# Shaping a nanobody against PqqD

The surface this nanobody covers is a patch of helices and adjoining loops, where hydrophobic and charged side chains lie close together. It belongs to coenzyme PQQ synthesis protein D (PqqD) from Eubacteriales.

Target sequence: MDRNTLIHLKKQISVTDLSGEKVMIDFDSGKYYMLKGVGNDIWDLIQSDITAGEIINKLLSEYDVTEDVCTSSVFTFLTKLKEIEFID

Starting nanobody (VHH): QVQLQESGGGLVQPGGSLRLSCSASGSTSGIVIMGWYRQALGKQRELVANISSGGSTKYIDSVKGRFTISRDNAKNMVYLQMNSLKPEDTAVYFCNAKARPPGISFGLKKYWGQGTQVTVSS

Backbone model:
């Protein structure tokens, strides 16, 4: 995973909003996932195809965070989404 | 969510004074830092002054001794007293707040006001 990696959702995910937190349901696995904090921001951004670098740049504009911390957090989140097969 | 509203901008002669005010509303208990930034025509937005919730202040060199940032925590207000104004202080002034978002330690969320014009003209 690098800044040029295109992020594409592989499947339709059902999402329910509970008091500003998103609960995602993967009907293929029967598992539930809770989005918290910046994960909600990243999830909103990937609803259209976007590069990891574009996600990082958007978050840097919105949060007082170093580039290294932002990059690490974005890659960690996207890697988890890849592990559960939500993205390529 | 934090909403910021600036007031107090205007036209003033060189050497004059203005006081900018910024009202914070919404989820204000998470605010760690408030401050003022400015953007002159054709330039990048730059910090002017910051103040922490504990009252610690920081200024850029070009405004030290002329500008004073202050905060009223009870009213959720921040102020910028601008004295000895110069033409180079002409800019749109933006209130800024940095707040701790719920649930994670990613970084402070930045919030901006709409801006208020300050024009220093002879």
């Amino acid at each position: 995973m690098d800044r040029n990696t295109l992020i594409h959702l592989k499947k339709q995910i059902s999402v329910t909003d509970l008091s500003g937190e998103k609960v995602m349901i993967d009907f293929d696995s029967g598992k539930y996932y809770m989005l918290k904090g910046v994960g909600n921001d990243i999830w909103d951004l990937i609803q259209s195809d976007i590069t990891a670098g574009e996600i990082i740049n958007k978050l840097l504009s919105e949060y007082d965070v170093t580039e290294d911390v932002c990059t690490s957090s974005v890659f960690t989140f996207l890697t988890k989404l890849k592990e559960i097969e939500f993205i390529d | 969510q934090v909403q910021l509203q600036e007031s107090g901008g205007g036209l003033v002669q060189p050497g004059g004074s203005l006081r900018l005010s910024c009202s914070a509303s919404g989820s204000t208990s998470g605010i760690v830092i408030m401050g003022w930034y400015r953007q002159a025509l054709g330039k990048q937005r730059e910090l002017v002054a910051n103040i922490s919730s504990g009252g610690s202040t920081k200024y850029i060199d070009s405004v030290k001794g002329r500008f004073t940032i202050s905060r009223d925590n009870a009213k959720n207000m921040v102020y910028l007293q601008m004295n000895s104004l110069k033409p180079e202080d002409t800019a749109v002034y933006f209130c800024n707040a940095k707040a701790r978002p719920p649930g994670i330690s990613f970084g402070l969320k930045k919030y901006w006001g709409q801006g208020t014009q300050v024009t220093v003209s002879s």

Every structure and binding effect here is computed, and none is measured. Residues are numbered sequentially along each chain, without an antibody numbering scheme. Each candidate is made from the running best and compared with it. All edits are in the binder.

## The CDR3 loop

Problem: The starting design has no reliable pose, so its contacts are unknown. Do K98Y, P101L and L108H, all in CDR3, loosen its hold on the target?

Solution: Yes, the predicted hold is reduced. This candidate also lacks a reliable pose, so no contacts explain the loss.

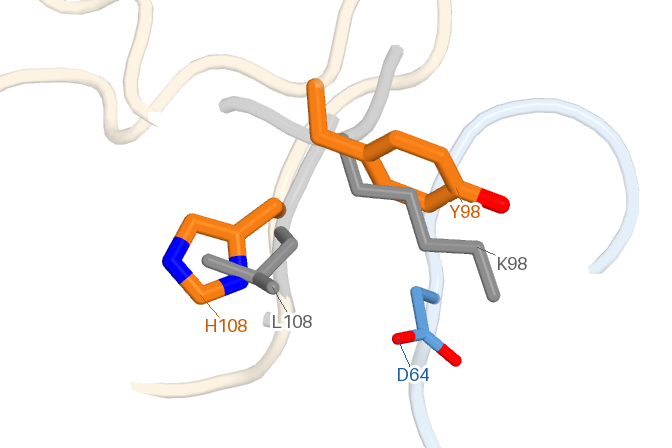
L108H and K98Y near target Asp64, with old side chains gray, new ones orange and target residues blue. Throughout, dashed lines are the polar contacts of just the one model drawn; the text goes by what most predictions agree on, which may be fewer bonds.

Problem: If K98A and G107L, whose original contacts are unknown, were the only differences from the running best, would binding remain the same?

Solution: No, it is predicted to decrease. The binder's placement stays uncertain, as does the cause.

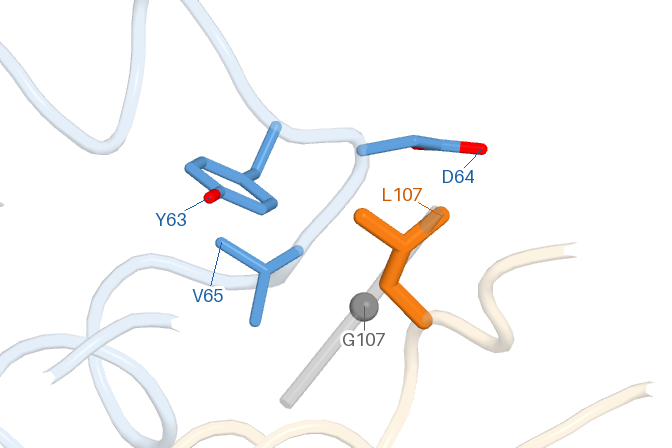
G107L with target Tyr63, Asp64 and Val65.

Problem: Binder Pro101 has no known partner. Which direction does affinity move with P101M?

Solution: Upward, in the prediction, and P101M is carried forward. A defined pose emerges, although binder Met101 makes no lasting contact. Removing proline's backbone constraint may let CDR3 take a shape that fits the target.

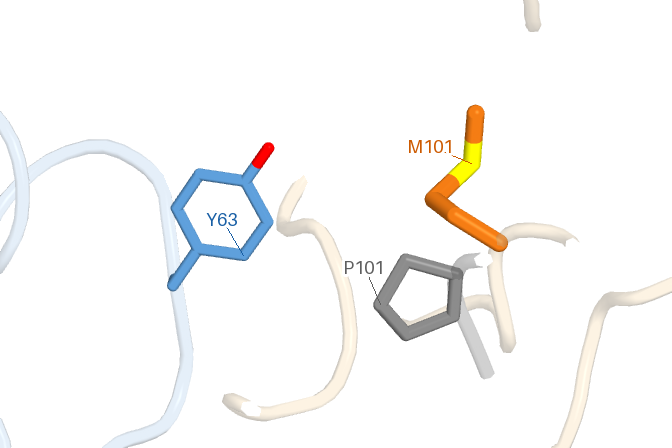
P101M with target Tyr63.

## The target's acidic loop and nearby hydrophobic patch

Problem: Binder Lys109 forms a salt bridge with target Glu62 and rests against Tyr63. Binder Lys110 lies along target Glu62 to Asp64 and hydrogen-bonds to the backbones of Leu60 and Glu62. What consequence do K109S and K110N have for binding?

Solution: Predicted binding becomes much weaker, and the pose is no longer reliable. Short, neutral side chains probably suit this acidic stretch less well than lysines, though neither edit is isolated.

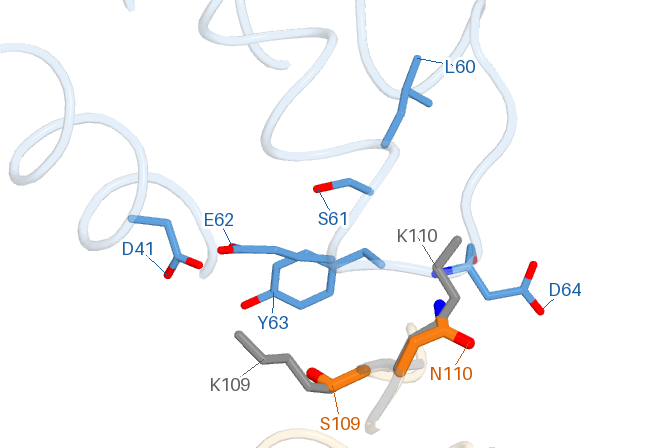
K110N and K109S overlaid on the earlier pose, with target Asp41 and Leu60 to Asp64.

Problem: Binder Ile104 touches target Gly37 and Tyr63, while binder Leu108 and Lys110 pair backbones with target Asp64 and Glu62, respectively. Do I104T, L108Y and K110Q improve affinity?

Solution: No, computed affinity drops sharply, and no clear pose remains. Losing hydrophobic surface and a positive charge could both contribute.

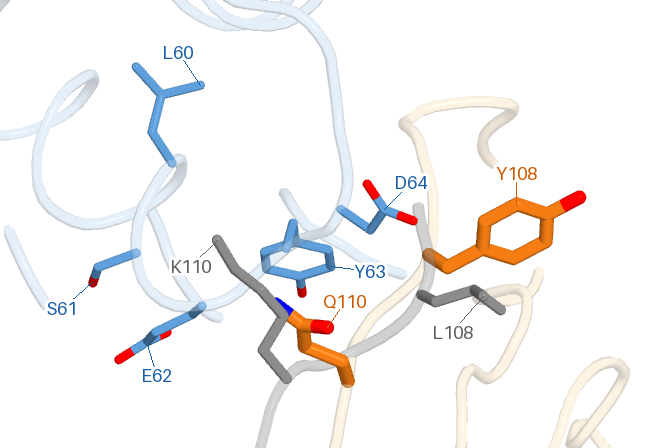
K110Q and L108Y with target Leu60 to Asp64.

Problem: Binder Gly103 grazes target Gly37, and binder Lys110 lies along the acidic stretch. Do G103D and K110R reduce the binder's hold?

Solution: Yes, the modelled hold is greatly reduced, with no dependable pose. Arginine keeps the charge, so its different shape or the new aspartate may be responsible.

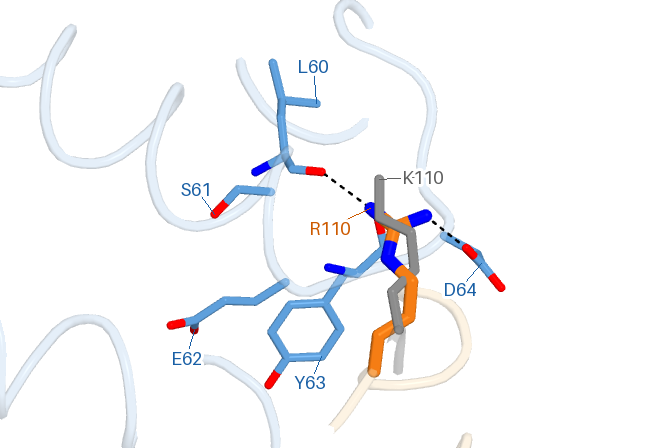
K110R with target Leu60 to Asp64.

Problem: Binder Phe106 sits in a largely hydrophobic patch formed by target Val38, Leu59, Tyr63, Val65, Cys70 and Ser73. Binder Gly103 skims target Gly37, and binder Lys109 pairs with target Glu62. Would binding remain the same with G103D, F106L and K109L?

Solution: No, it is predicted to fall steeply, and the pose becomes uncertain. A less well filled patch and a lost salt bridge are plausible causes.

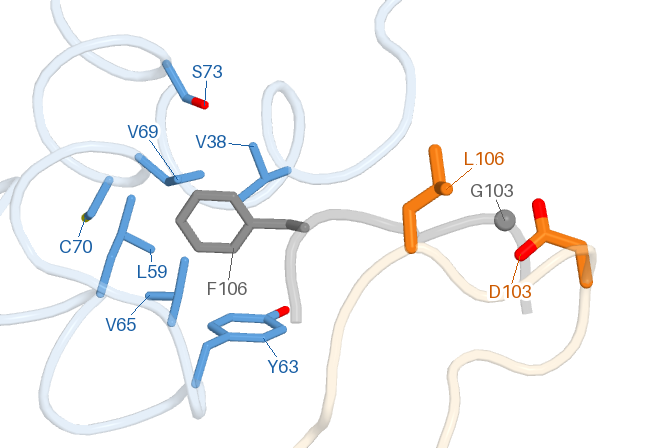
F106L and G103D overlaid on the earlier pose, with target residues including Val38, Leu59 and Tyr63.

Problem: Binder Gly107 brushes target Tyr63 and Asp64, and binder Leu108 bonds to the latter's backbone. Which way does affinity move with G107S and L108F?

Solution: Far downward, in the prediction, with no settled pose. Glycine may allow a turn that aligns the neighbouring backbone bond, or the new ring may fit poorly.

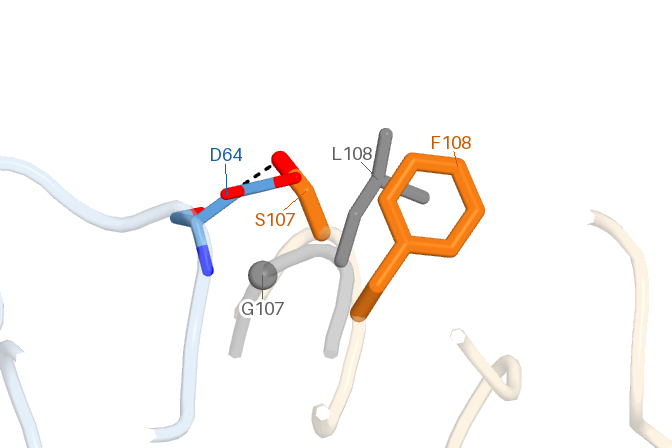
L108F and G107S with target Asp64.

Problem: Binder Phe106 occupies the hydrophobic patch. What does F106W alone do to binding?

Solution: Predicted binding becomes weaker, and the binder cannot be placed reliably. Tryptophan is also aromatic and hydrophobic, which suggests that its larger ring is the difficulty.

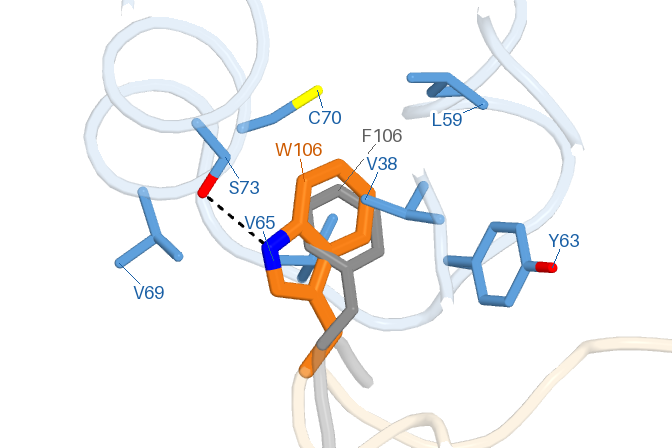
F106W with target residues including Val38, Tyr63 and Val65.

Problem: Binder Lys98 lies against target Asp64 and forms a salt bridge with it. Binder Gly103 grazes target Gly37, and binder Phe106 fills the patch. Can you tell whether K98L, G103R and F106L improve affinity?

Solution: They do not; computed affinity drops greatly, without a trustworthy pose. Leucine cannot keep the salt bridge and may fill the patch less well, but the edits' effects cannot be separated.

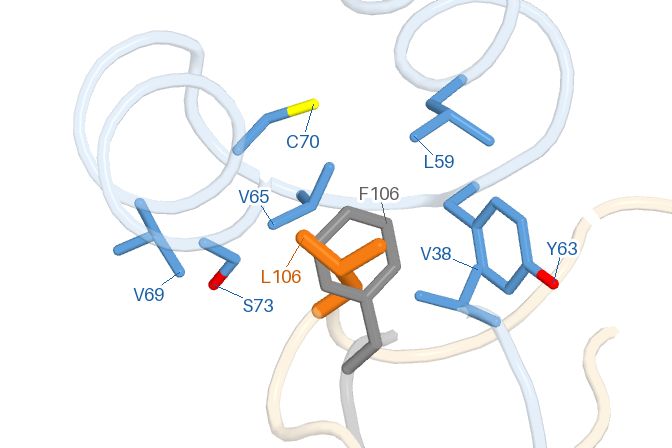
F106L with target residues including Leu59, Tyr63 and Cys70.

Problem: Binder Gly107 lightly touches target Tyr63 and Asp64, beside the backbone bond made by binder Leu108. Do G107L and L108F loosen the hold?

Solution: Yes, the predicted hold is far looser, and the pose is unresolved. Added bulk may disturb the backbone pairing. Since L108F also accompanies G107S, the glycine's own importance remains open.

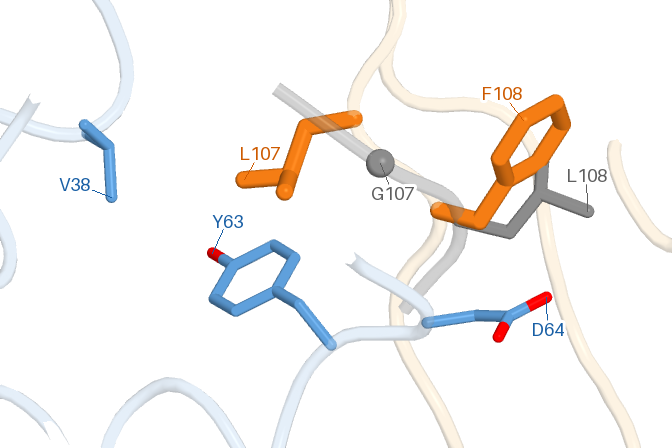
L108F and G107L overlaid on the earlier pose, with target Val38, Tyr63 and Asp64.

## The middle of CDR3 and its flanks

Problem: Binder Arg100 has no consistent partner, Ile104 meets target Gly37 and Tyr63, and binder Leu108 bonds to target Asp64. Would binding stay the same with R100E, I104D and L108H?

Solution: No, a large decrease is predicted, and no clear pose survives. The added negative charges may be repelled by the target's acidic residues.

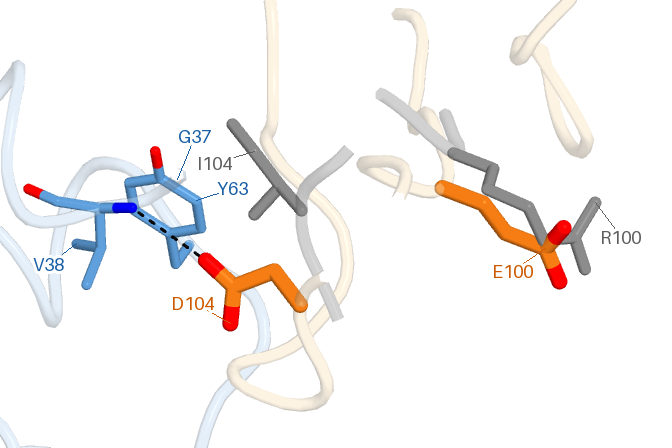
I104D and R100E with target Gly37, Val38 and Tyr63.

Problem: Binder Lys98 and Lys109 form salt bridges with target Asp64 and Glu62, while binder Ile104 rests on target Gly37 and Tyr63. Where does affinity go with K98Y, I104L and K109M?

Solution: Computed affinity goes steeply downward, leaving the placement uncertain. Removing the charges that pair with the acidic loop is a likely contributor.

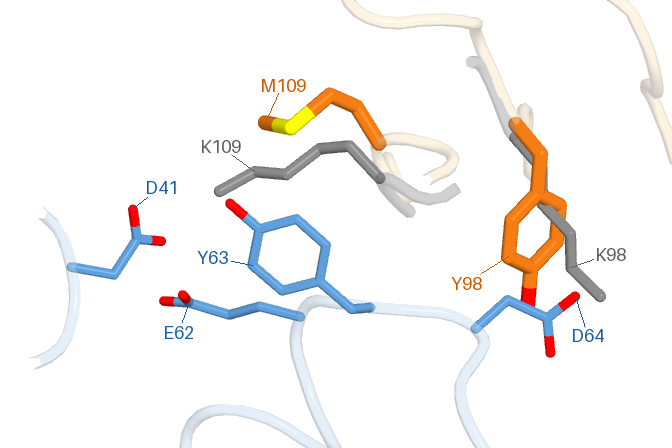
K109M and K98Y overlaid on the earlier pose, with target Asp41 and Glu62 to Asp64.

Problem: Binder Ile104 leans on target Gly37 and Tyr63, and binder Gly107 just reaches target Tyr63 and Asp64. What consequence do I104V and G107V have?

Solution: Modelled binding becomes much weaker, with no dependable pose. Valine may offer too little reach at the first position or too little backbone freedom at the second.

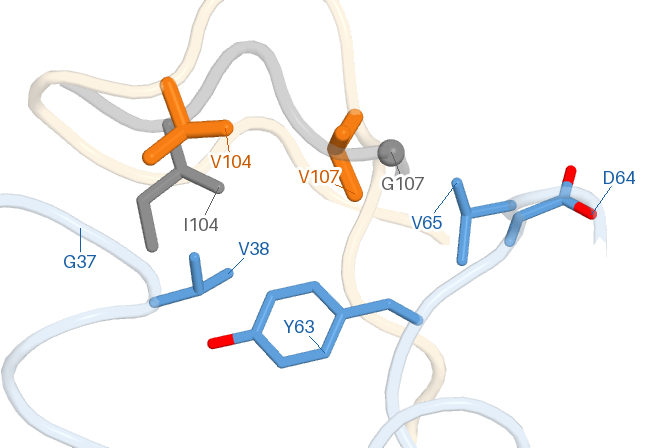
I104V and G107V with target residues including Gly37, Tyr63 and Asp64.

Problem: Binder Ile104 borders the patch, Phe106 fills it, and Lys109 pairs with target Glu62. Do I104L, F106N and K109T improve affinity?

Solution: No, predicted affinity drops heavily, and the pose is undefined. Polar asparagine probably leaves the patch without a suitable partner, while threonine gives up the salt bridge.

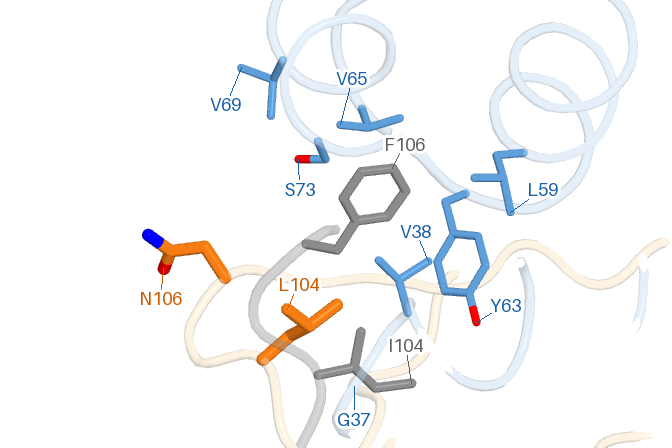
F106N and I104L overlaid on the earlier pose, with target residues including Gly37, Val38 and Tyr63.

Problem: Binder Ile104 contacts target Gly37 and Tyr63. Does I104M alone reduce the hold?

Solution: Yes, the predicted hold is reduced. Binder Met104 keeps target Gly37 but trades Tyr63 for Val38, apparently a poor exchange while binder Phe106 occupies the patch.

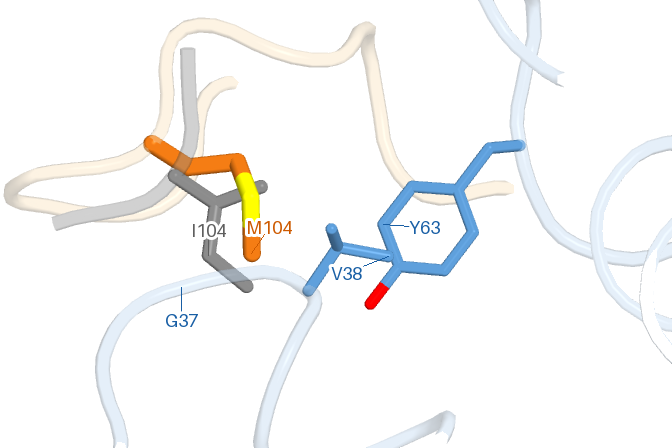
I104M with target Gly37, Val38 and Tyr63.

Problem: Binder Pro102 has no lasting contact, Ile104 lies at the patch's rim, and Phe106 sits inside. If P102I, I104M and F106P were the only differences from the running best, would binding remain the same?

Solution: No, it is predicted to increase, and all three edits are carried forward. The pose shifts so that binder Met104 takes over the patch, while Pro106 rests on target Val69. Binder Ile102 makes a backbone hydrogen bond with target Val38, and binder Met101 now meets target Gly37, Val38 and Tyr63. In exchange, binder Lys98 loses its packing against target Asp64, and binder Lys110 loses its bond to target Leu60.

Because I104M alone is unfavorable, its value appears to depend on its neighbours. Removing the ring may make room for methionine, while moving a proline along the loop may reshape the backbone.

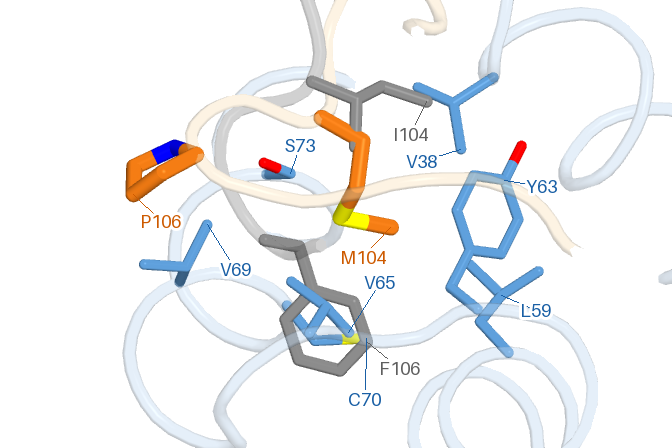
I104M and F106P, with the old binder overlaid on the new pose and target residues including Val38, Tyr63 and Val69.

## CDR1, CDR2 and the rim of the patch

Problem: Neither binder Ile33 in CDR1 nor Ser52 in CDR2 touches the target consistently. Which direction does affinity move with I33T and S52T?

Solution: Upward, by the prediction, and both edits join the running best. Neither threonine makes a stable contact with the target, so the contacts do not explain the gain.

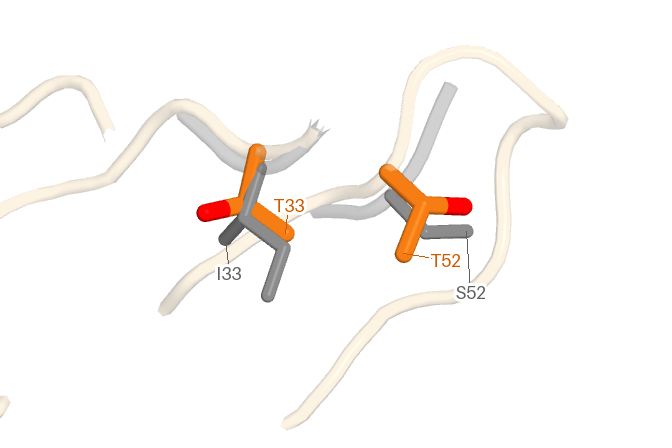
I33T and S52T, with no target residue close enough to draw.

Problem: Binder Pro106 rests on target Val69. What consequence does P106S have for binding?

Solution: Predicted binding becomes much weaker, so proline stays. Binder Ser106 only skims target Asp64 and Val69. In this pose, proline's ring probably supplies both nonpolar contact and a useful bend in the loop.

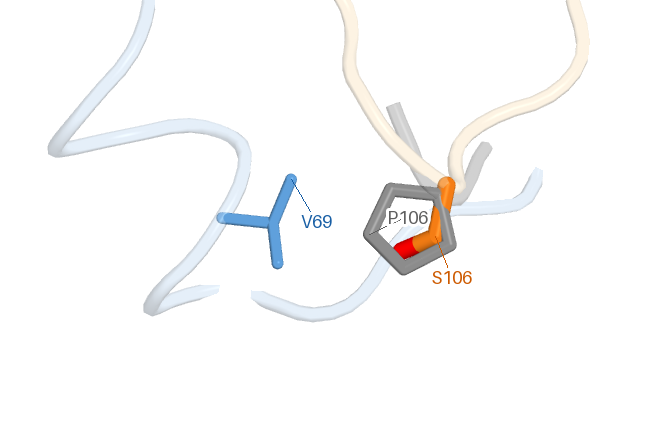
P106S with target Val69.

## The whole interface

The best design carries I33T, S52T, P101M, P102I, I104M and F106P. It is predicted to bind far better than the start, with moderate confidence in its modelled interface.

Final sequence: QVQLQESGGGLVQPGGSLRLSCSASGSTSGIVTMGWYRQALGKQRELVANITSGGSTKYIDSVKGRFTISRDNAKNMVYLQMNSLKPEDTAVYFCNAKARMIGMSPGLKKYWGQGTQVTVSS

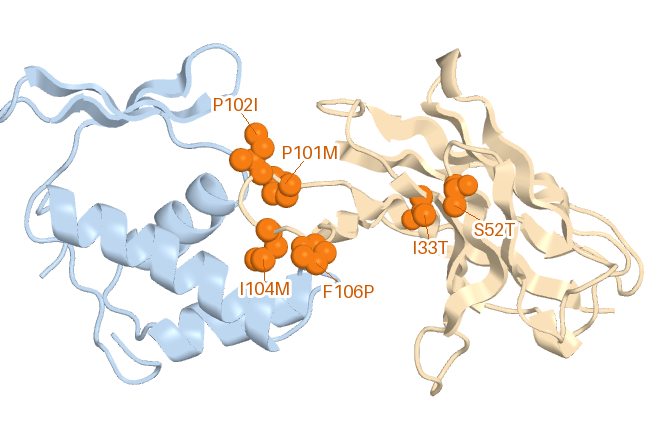
The final complex, with the target pale blue, the binder pale orange and side chains that differ from the start as orange spheres.

The predictions favor an interface carried by CDR3, with a well-fitting nonpolar side chain in the patch around target Val38, Leu59 and Tyr63. Binder Met104 serves this role when accompanied by Ile102 and Pro106, with Met101 covering the rim. Binder Ile102 also touches target Lys36, and the backbone of binder Gly103 bonds to target Ser73. Away from the contacts, binder Thr33 and Thr52 are favored as a pair.

Along the acidic loop, the predictions favor backbone pairing and long, positive side chains. Binder Leu108 and Lys110 pair with the backbones of target Asp64 and Glu62. Binder Lys98 forms a salt bridge with target Asp64, and binder Lys109 now forms one with target Asp41.

The predictions argue against replacing these lysines, adding acidic residues to CDR3 or adding bulk at binder positions 107 and 108, though that evidence comes from combined edits. Single edits show what to avoid at binder position 106: tryptophan when that position fills the patch, and serine in place of proline once Met104 fills it.